# Substitutions in a nanobody designed against a peptidylprolyl isomerase

The target, a peptidylprolyl isomerase or possibly one domain of it: MSCGVALAVSLLLSDPNVALAAAQPPPPAAAPISVASEPLFADIVARSGALKIVVQGWIDAGLMNQADFAAGPVFTGFKAQAAELAASDLQGHLILKERGTDGDLKCILRGISEDMPKKVAAIEAAATPAERRVAMDELAYLLNDNVEVITAPPQPEV

The starting nanobody (VHH): EVQLVESGGGLVQPGRSLTLSCAASGFTIDTYIMGWYRQAPGKQRELVAAILKGYSGLADSVKGRFTISRDNAKNSIYLQMNSLRPEDTALYYCARIGSRFFPLDAVWGQGTQVTVSS

Structure prediction before any mutation:
Amino acid sequence: MSCGVALAVSLLLSDPNVALAAAQPPPPAAAPISVASEPLFADIVARSGALKIVVQGWIDAGLMNQADFAAGPVFTGFKAQAAELAASDLQGHLILKERGTDGDLKCILRGISEDMPKKVAAIEAAATPAERRVAMDELAYLLNDNVEVITAPPQPEV
Amino acid sequence: EVQLVESGGGLVQPGRSLTLSCAASGFTIDTYIMGWYRQAPGKQRELVAAILKGYSGLADSVKGRFTISRDNAKNSIYLQMNSLRPEDTALYYCARIGSRFFPLDAVWGQGTQVTVSS
């Protein structure tokens, strides 16, 4: 029953033919072969993409240099949103597990749901600006990966 | 009852500017992730900008040209689009992206068309 954590996901996300296939549905009403148009997965994509570019905005604004950043309202508001996103990823995992139809994706979403709070906590735990920057970079990468795995469904492993 | 209404789109020449507005009703925007998306014909909808608690992010393709802002008193967000290019032509949507209630809680506007053409 366990999902192996396969970090080869990023290679699958770079395939333009897979990304193109995942791009077909219009806003939330469509129901194509991929799961990207289903309401839950569309919500995950929207939230994860938005949080990713907010984190990139922190980096661009140099907020890793503020020692009290994690105590402020920007990070606290983000943390609540990230927790809801992780719960959505877990629900995506459970739904796909019940269907049995998207083997790699269900495991990837469980991994992301488990990693999300760890990446957020790394920002809270960072003692230096350099550590905070690395934690922000890693969180932005995870948030981007969350989008790409849904919109460019993973290829079967070779 | 929850609604997002976009306005401010139009036909403009390259290099010009537009400001898009999004008025929210039925909820207060101040604790949500709010964002702008765009979709060109035959392409995936893409995130352009997002704002949370007065901090914002922009997609790489629009950094330096676009700015997102929020006015809590008017319960509205804005997208200032400068130095417009033909590739910015799209239907632009306002969205409430973050939600307290999972799932099905994303809210989208109907969109406003921006056309950039010489």
């Amino acid at each position: 029953m366990s999902c192996g954590v396969a970090l080869a996901v990023s290679l699958l996300l770079s395939d333009p033919n897979v990304a193109l296939a995942a791009a077909q549905p219009p806003p939330p009403a469509a129901a194509p072969i991929s799961v990207a148009s289903e309401p839950l997965f569309a919500d995950i994509v929207a939230r994860s993409g938005a949080l990713k570019i907010v984190v990139q905005g922190w980096i661009d604004a140099g907020l890793m240099n503020q020692a009290d950043f994690a105590a402020g309202p920007v990070f606290t508001g983000f943390k609540a949103q990230a927790a809801e996103l992780a719960a959505s990823d877990l629900q995506g995992h459970l739904i796909l597990k019940e269907r049995g139809t998207d083997g790699d994706l269900k495991c990837i979403l469980r991994g992301i749901s488990e990693d999300m709070p760890k990446k957020v906590a790394a920002i809270e735990a960072a003692a230096t600006p350099a550590e905070r920057r690395v934690a922000m970079d890693e969180l932005a990468y995870l948030l981007n990966d969350n989008v790409e795995v849904i919109t460019a469904p993973p290829q079967p492993e070779v | 009852e929850v609604q997002l209404v976009e306005s401010g789109g139009g036909l403009v020449q390259p290099g010009r500017s537009l400001t898009l507005s999004c008025a929210a009703s039925g909820f207060t925007i101040d604790t949500y992730i709010m964002g702008w998306y765009r979709q060109a014909p035959g392409k995936q909808r893409e995130l352009v900008a997002a704002i949370l608690k007065g901090y914002s992010g922009l997609a790489d393709s629009v950094k330096g040209r676009f700015t997102i802002s929020r006015d809590n008193a008017k319960n509205s967000i804005y997208l200032q689009m400068n130095s417009l290019r033909p590739e910015d032509t799209a239907l632009y949507y306002c969205a409430r992206i973050g939600s307290r209630f999972f799932p099905l809680d994303a809210v989208w506007g109907q969109g406003t068309q921006v056309t950039v053409s010489s």

The site was largely helical. It offered nonpolar target residues such as A50, L51, I53, V74 and F78, alongside the charged or polar D43, R47, D60 and Q81. Numbering runs sequentially along each chain and follows no antibody scheme.

The starting nanobody used its framework and all three binding loops, or CDRs. Its I33 rested against target L51 and Q81, its L47, A50 and I97 gathered around target A50, and its K63 formed a salt bridge with target D60.

All structures here were modelled, and all effects on binding were predicted from them rather than measured. Each variant was compared with the baseline, meaning the best design up to that point.

## F101G

Replacing F101 in CDR3 with glycine sent computed binding up. The phenylalanine had no stable partner on the target, and the glycine only grazed target E84. Nearby, however, binder S99 gained a backbone hydrogen bond to target R47. Trading an idle ring for a flexible residue may have let the loop settle against the helix. This variant became the baseline.

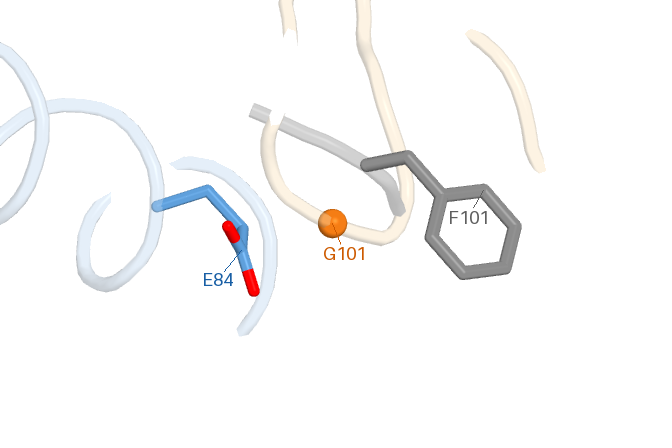
F101G beside target E84, with the old side chain in gray, the new residue in orange and the target in blue. These views use one predicted model apiece and draw its polar contacts as dashes; a bond that most other predictions lack is treated as absent in the text.

## A50I + L58I

With A50I + L58I in CDR2, computed binding went down sharply. Binder A50 had nestled against target A50 and I53, while binder L58 just reached target I53. The variant could not be placed reliably on the target. Isoleucine may be too bulky for the space alanine occupied, but the two substitutions were not tested separately.

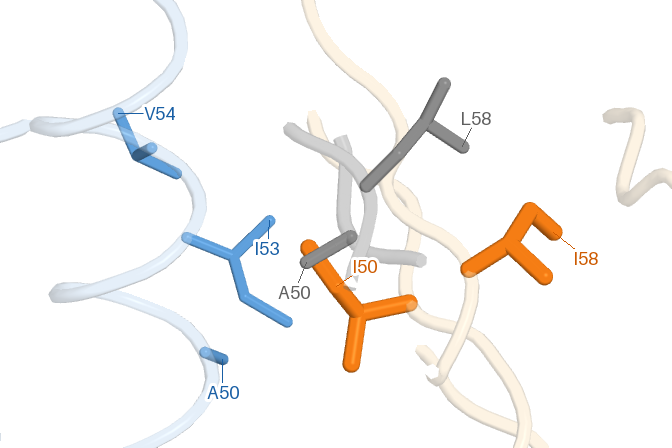
A50I + L58I with target A50, I53 and V54.

## I33F

The CDR1 substitution I33F brought a large drop in computed binding. Isoleucine had lain against target L51 and Q81, whereas phenylalanine gave no dependable model of the complex. Both are hydrophobic, which suggests that the trouble was the size or shape of the ring.

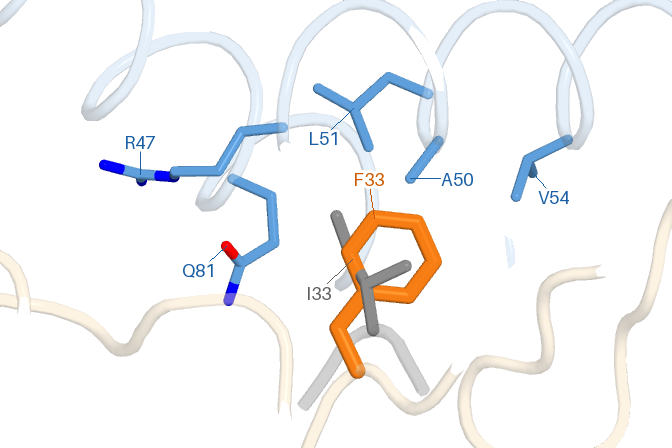
I33F among target R47, A50, L51, V54 and Q81.

## G57D + L104G

Pairing G57D in CDR2 with L104G in CDR3 drove computed binding far down. Binder G57 had skimmed target I53, V54 and G57, and binder L104 had leaned on target P39, L40 and D43. No trustworthy arrangement emerged for the variant. A charged aspartate could be hard to fit against that nonpolar stretch of helix, though this pair alone cannot assign the blame.

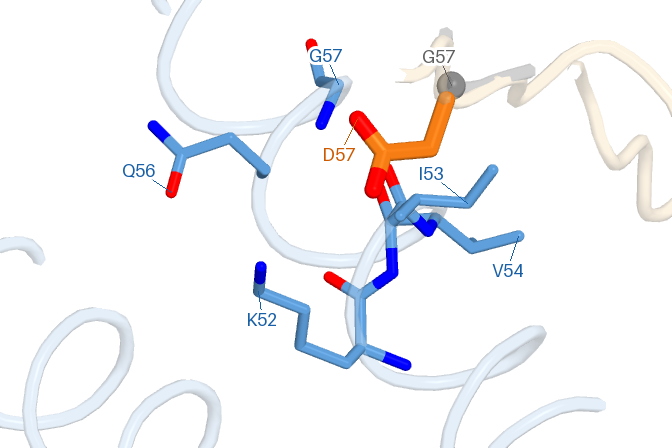
G57D near target K52, I53, V54, Q56 and G57, with the variant laid onto the earlier design's pose.

## L104K

Computed binding went down when binder L104 became lysine. Leucine's packing against target P39, L40 and D43 gave way to glancing contacts with target D43 and R47. The lysine made no salt bridge with the aspartate, and its positive charge may have been unwelcome beside the arginine.

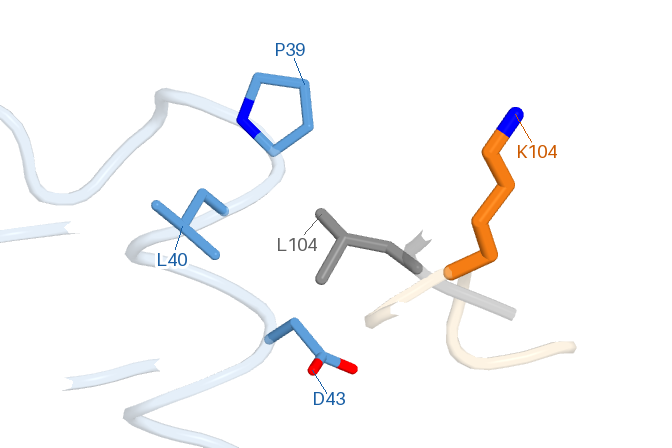
L104K with target P39, L40 and D43.

## I33A

Shrinking binder I33 to alanine lowered computed binding steeply. The resulting complex was too uncertain for its contacts to be read. A lone methyl group probably cannot fill the space that isoleucine occupied against target L51 and Q81, so this position seemed sensitive to losing bulk as well as gaining it.

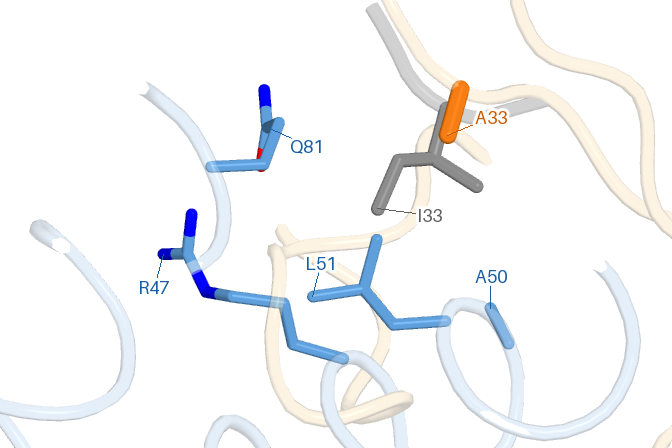
I33A laid onto the earlier design's pose, near target R47, A50, L51 and Q81.

## S99L

S99L, in CDR3, took computed binding down. Serine had made two kinds of hydrogen bond to target R47, including one involving the backbone. Leucine lost these and rested on target Q81, while binder F102 picked up contact with target S88. The added packing apparently did not make up for replacing a small polar residue.

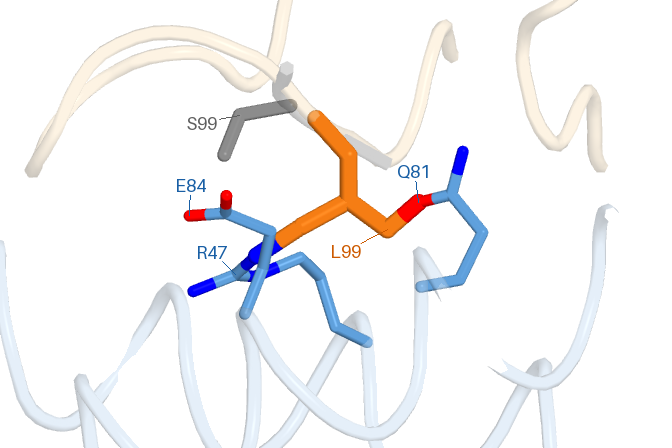
S99L with target R47, Q81 and E84.

## I33S + L52Y

Computed binding fell a long way with I33S in CDR1 and L52Y in CDR2. In the baseline, binder I33 met target L51 and Q81, and binder L52 met target F78. The variant had no convincing placement. Two hydrophobic side chains changed at once, one becoming small and polar and the other larger, and either could have spoiled the fit.

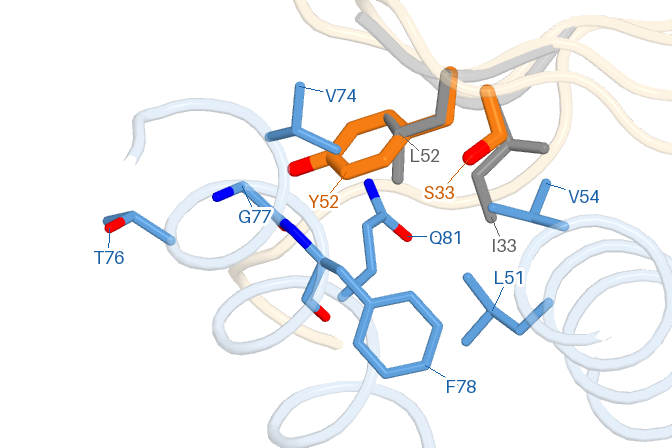
I33S + L52Y laid onto the earlier design's pose, with target residues including L51, V74, F78 and Q81.

## K53D + L104G

Combining K53D in CDR2 with L104G in CDR3 moved computed binding up. Binder K53 had lain against target V74, whereas the aspartate only brushed target P73, V74 and G77. Glycine at 104 kept faint contact with target P39 and D43 in place of leucine's packing.

These lighter contacts do not explain the gain, and neither substitution can be credited alone. The result did show that L104G could be tolerated, casting more suspicion on G57D in the earlier pair. Both substitutions joined F101G in the baseline.

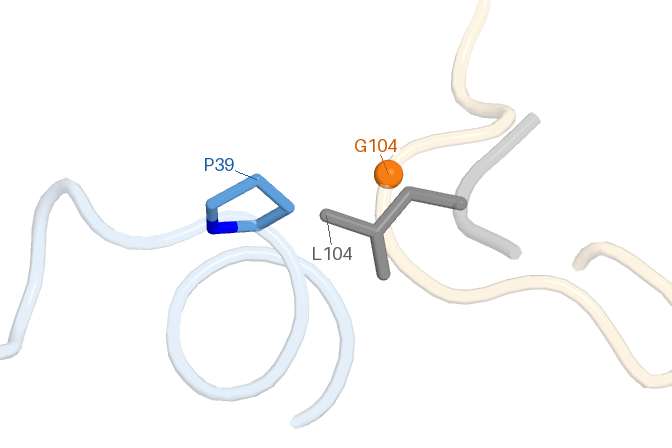
L104G near target P39, with the old binder laid onto the new pose.

## G98S + S99L

The neighbouring CDR3 substitutions G98S + S99L pushed computed binding far down. Binder G98 had only light contact with target R47 and Q81. In the variant, both new residues made backbone hydrogen bonds to target R47, the leucine pressed against target R47 and Q81, and binder P103 gained contact with target P39. Nothing in that richer set of contacts accounts for the loss, although larger residues might have strained the loop.

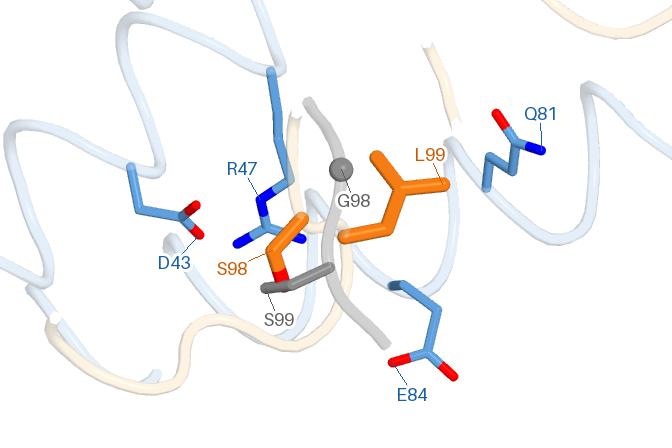
G98S + S99L with target D43, R47, Q81 and E84.

## Y55L

Changing Y55 in CDR2 to leucine left computed binding about level. Tyrosine had touched target L63 and V74, and leucine retained only V74. The contact with target L63 therefore seemed to contribute little. The baseline kept its tyrosine.

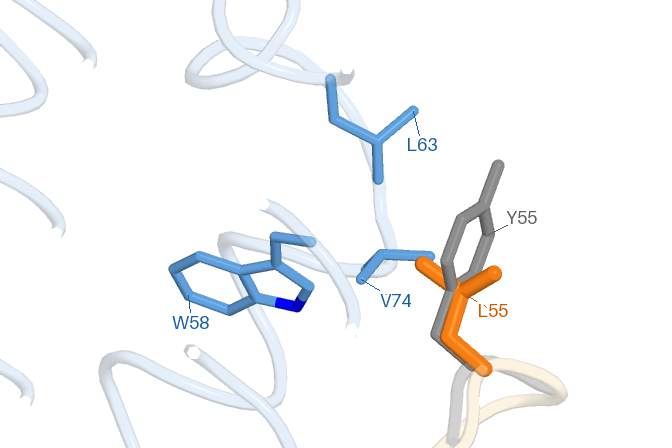
Y55L beside target W58, L63 and V74.

## Y55F

With Y55F, computed binding hardly moved. Phenylalanine, which lacks tyrosine's hydroxyl, kept the contacts with target L63 and V74 and extended them to target G57, W58 and A61. Covering more of this patch brought no predicted advantage, and the substitution was not carried forward.

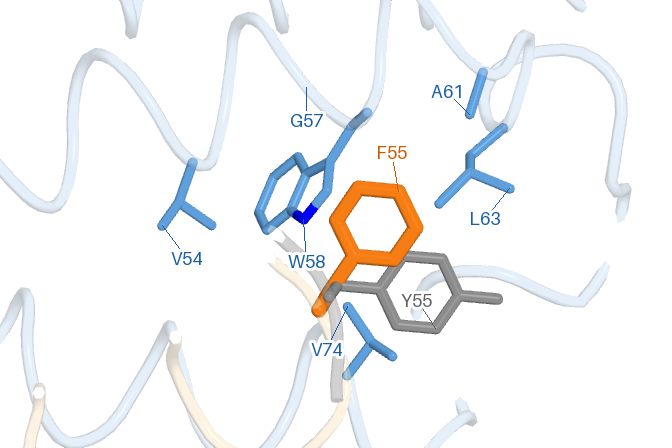
Y55F among target V54, G57, W58, A61, L63 and V74.

## I33Y

Tyrosine in place of binder I33 sent computed binding down heavily. It reached the same target residues as isoleucine, L51 and Q81, so the partners alone do not explain the drop. Taken with the phenylalanine and alanine variants, the result suggests a space suited to a medium-sized, branched aliphatic side chain.

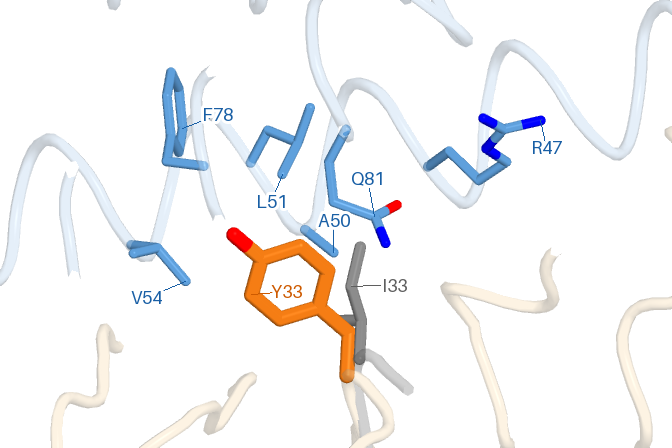
I33Y with target R47, A50, L51, V54, F78 and Q81.

## S99K

Computed binding declined with S99K in CDR3. The backbone hydrogen bond to target R47 survived, so that bond was not enough to preserve the result. Lysine may have been repelled by the arginine, but leucine also fared worse here, and a preference for a small side chain would fit both observations.

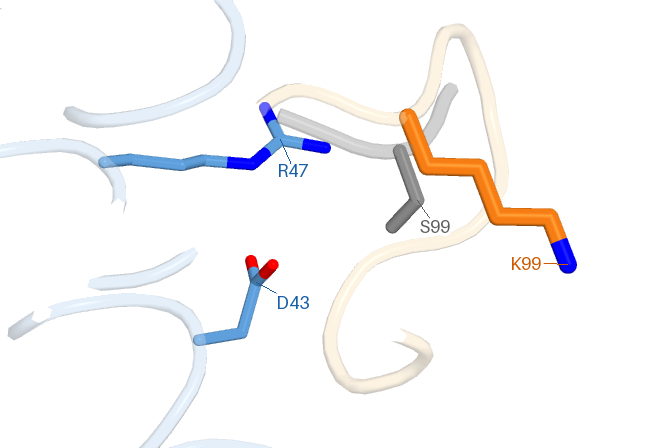
S99K near target D43 and R47.

## Y55A

Cutting binder Y55 back to alanine raised computed binding. Alanine still met target V74 but no longer reached target L63, and framework residue L47 lost its contact with target G49. The contacts offer no clear reason for the improvement. Since leucine and phenylalanine had changed little, one possibility is that only a much smaller residue let CDR2 sit more comfortably. Y55A entered the baseline.

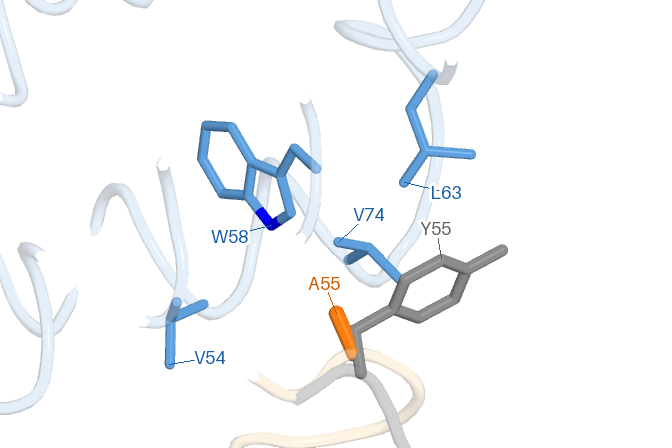
Y55A with target V54, W58, L63 and V74.

## T31G

T31G, in CDR1, left computed binding essentially unchanged. Threonine had been in marginal contact with target Q81, and glycine formed a backbone hydrogen bond to it. Any benefit may have been offset by the cost of ordering a more flexible loop. The baseline retained threonine.

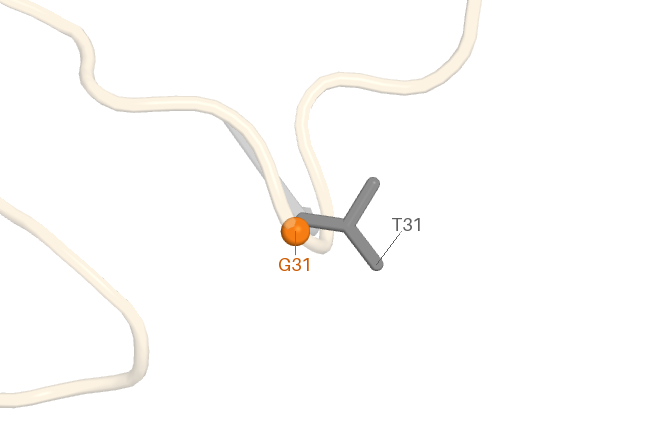
T31G, with no target residue close enough to be drawn.

## G104T

Computed binding held steady when G104 in CDR3 became threonine. Glycine had grazed target P39 and D43, and threonine grazed only D43. Neither engaged the target closely, consistent with a peripheral position that accepts either small, uncharged residue. Glycine stayed.

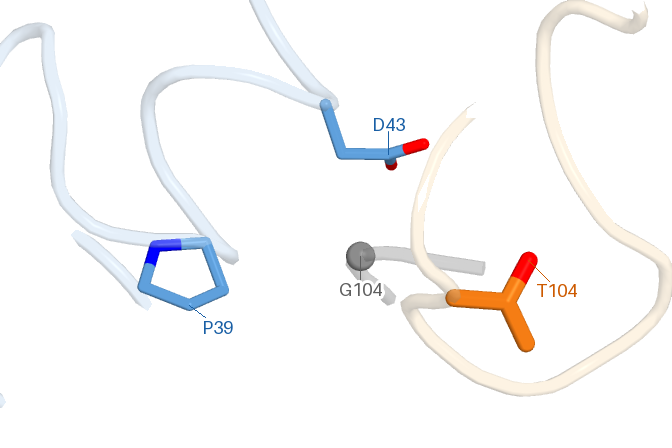
G104T near target P39 and D43.

## The resulting design

The best design carried K53D + Y55A + F101G + L104G. Its computed binding was far above that of the start, and its interface was predicted with confidence.

Its sequence: EVQLVESGGGLVQPGRSLTLSCAASGFTIDTYIMGWYRQAPGKQRELVAAILDGASGLADSVKGRFTISRDNAKNSIYLQMNSLRPEDTALYYCARIGSRGFPGDAVWGQGTQVTVSS

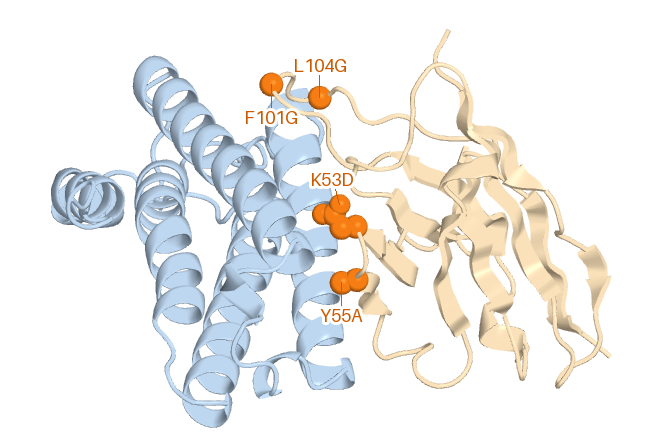
The whole complex, with the target in pale blue, the binder in pale orange and the substitutions K53D, Y55A, F101G and L104G as orange spheres.

## What this target wants from a binder

The predictions favored a closely fitted hydrophobic centre. Binder I33 lay on target L51 and Q81, binder L52 on target F78 and Q81, binder L47 and A50 on target A50 and I53, and binder I97 on target A46 and A50. The evidence was strongest for isoleucine at 33, where every variant with a replacement lost heavily. Binder L47 and I97 were never varied, so their roles rest on the models alone.

Around that centre, binder K63 paired with target D60, binder P103 rested on target L40, and binder S99 made a backbone hydrogen bond to target R47. Serine was preferred at 99 over leucine or lysine. Small residues were also favored elsewhere on the binder: alanine at 55, glycine at 101, and glycine or threonine at 104 in the presence of D53.

The predictions argue against rings or very small residues at binder position 33 and against lysine at 99 or 104. More tentatively, because the evidence came from paired substitutions, they discourage enlarging binder A50, L52, G57 or G98. Extra contacts were a poor guide to computed binding here, and every substitution that was kept made a side chain smaller.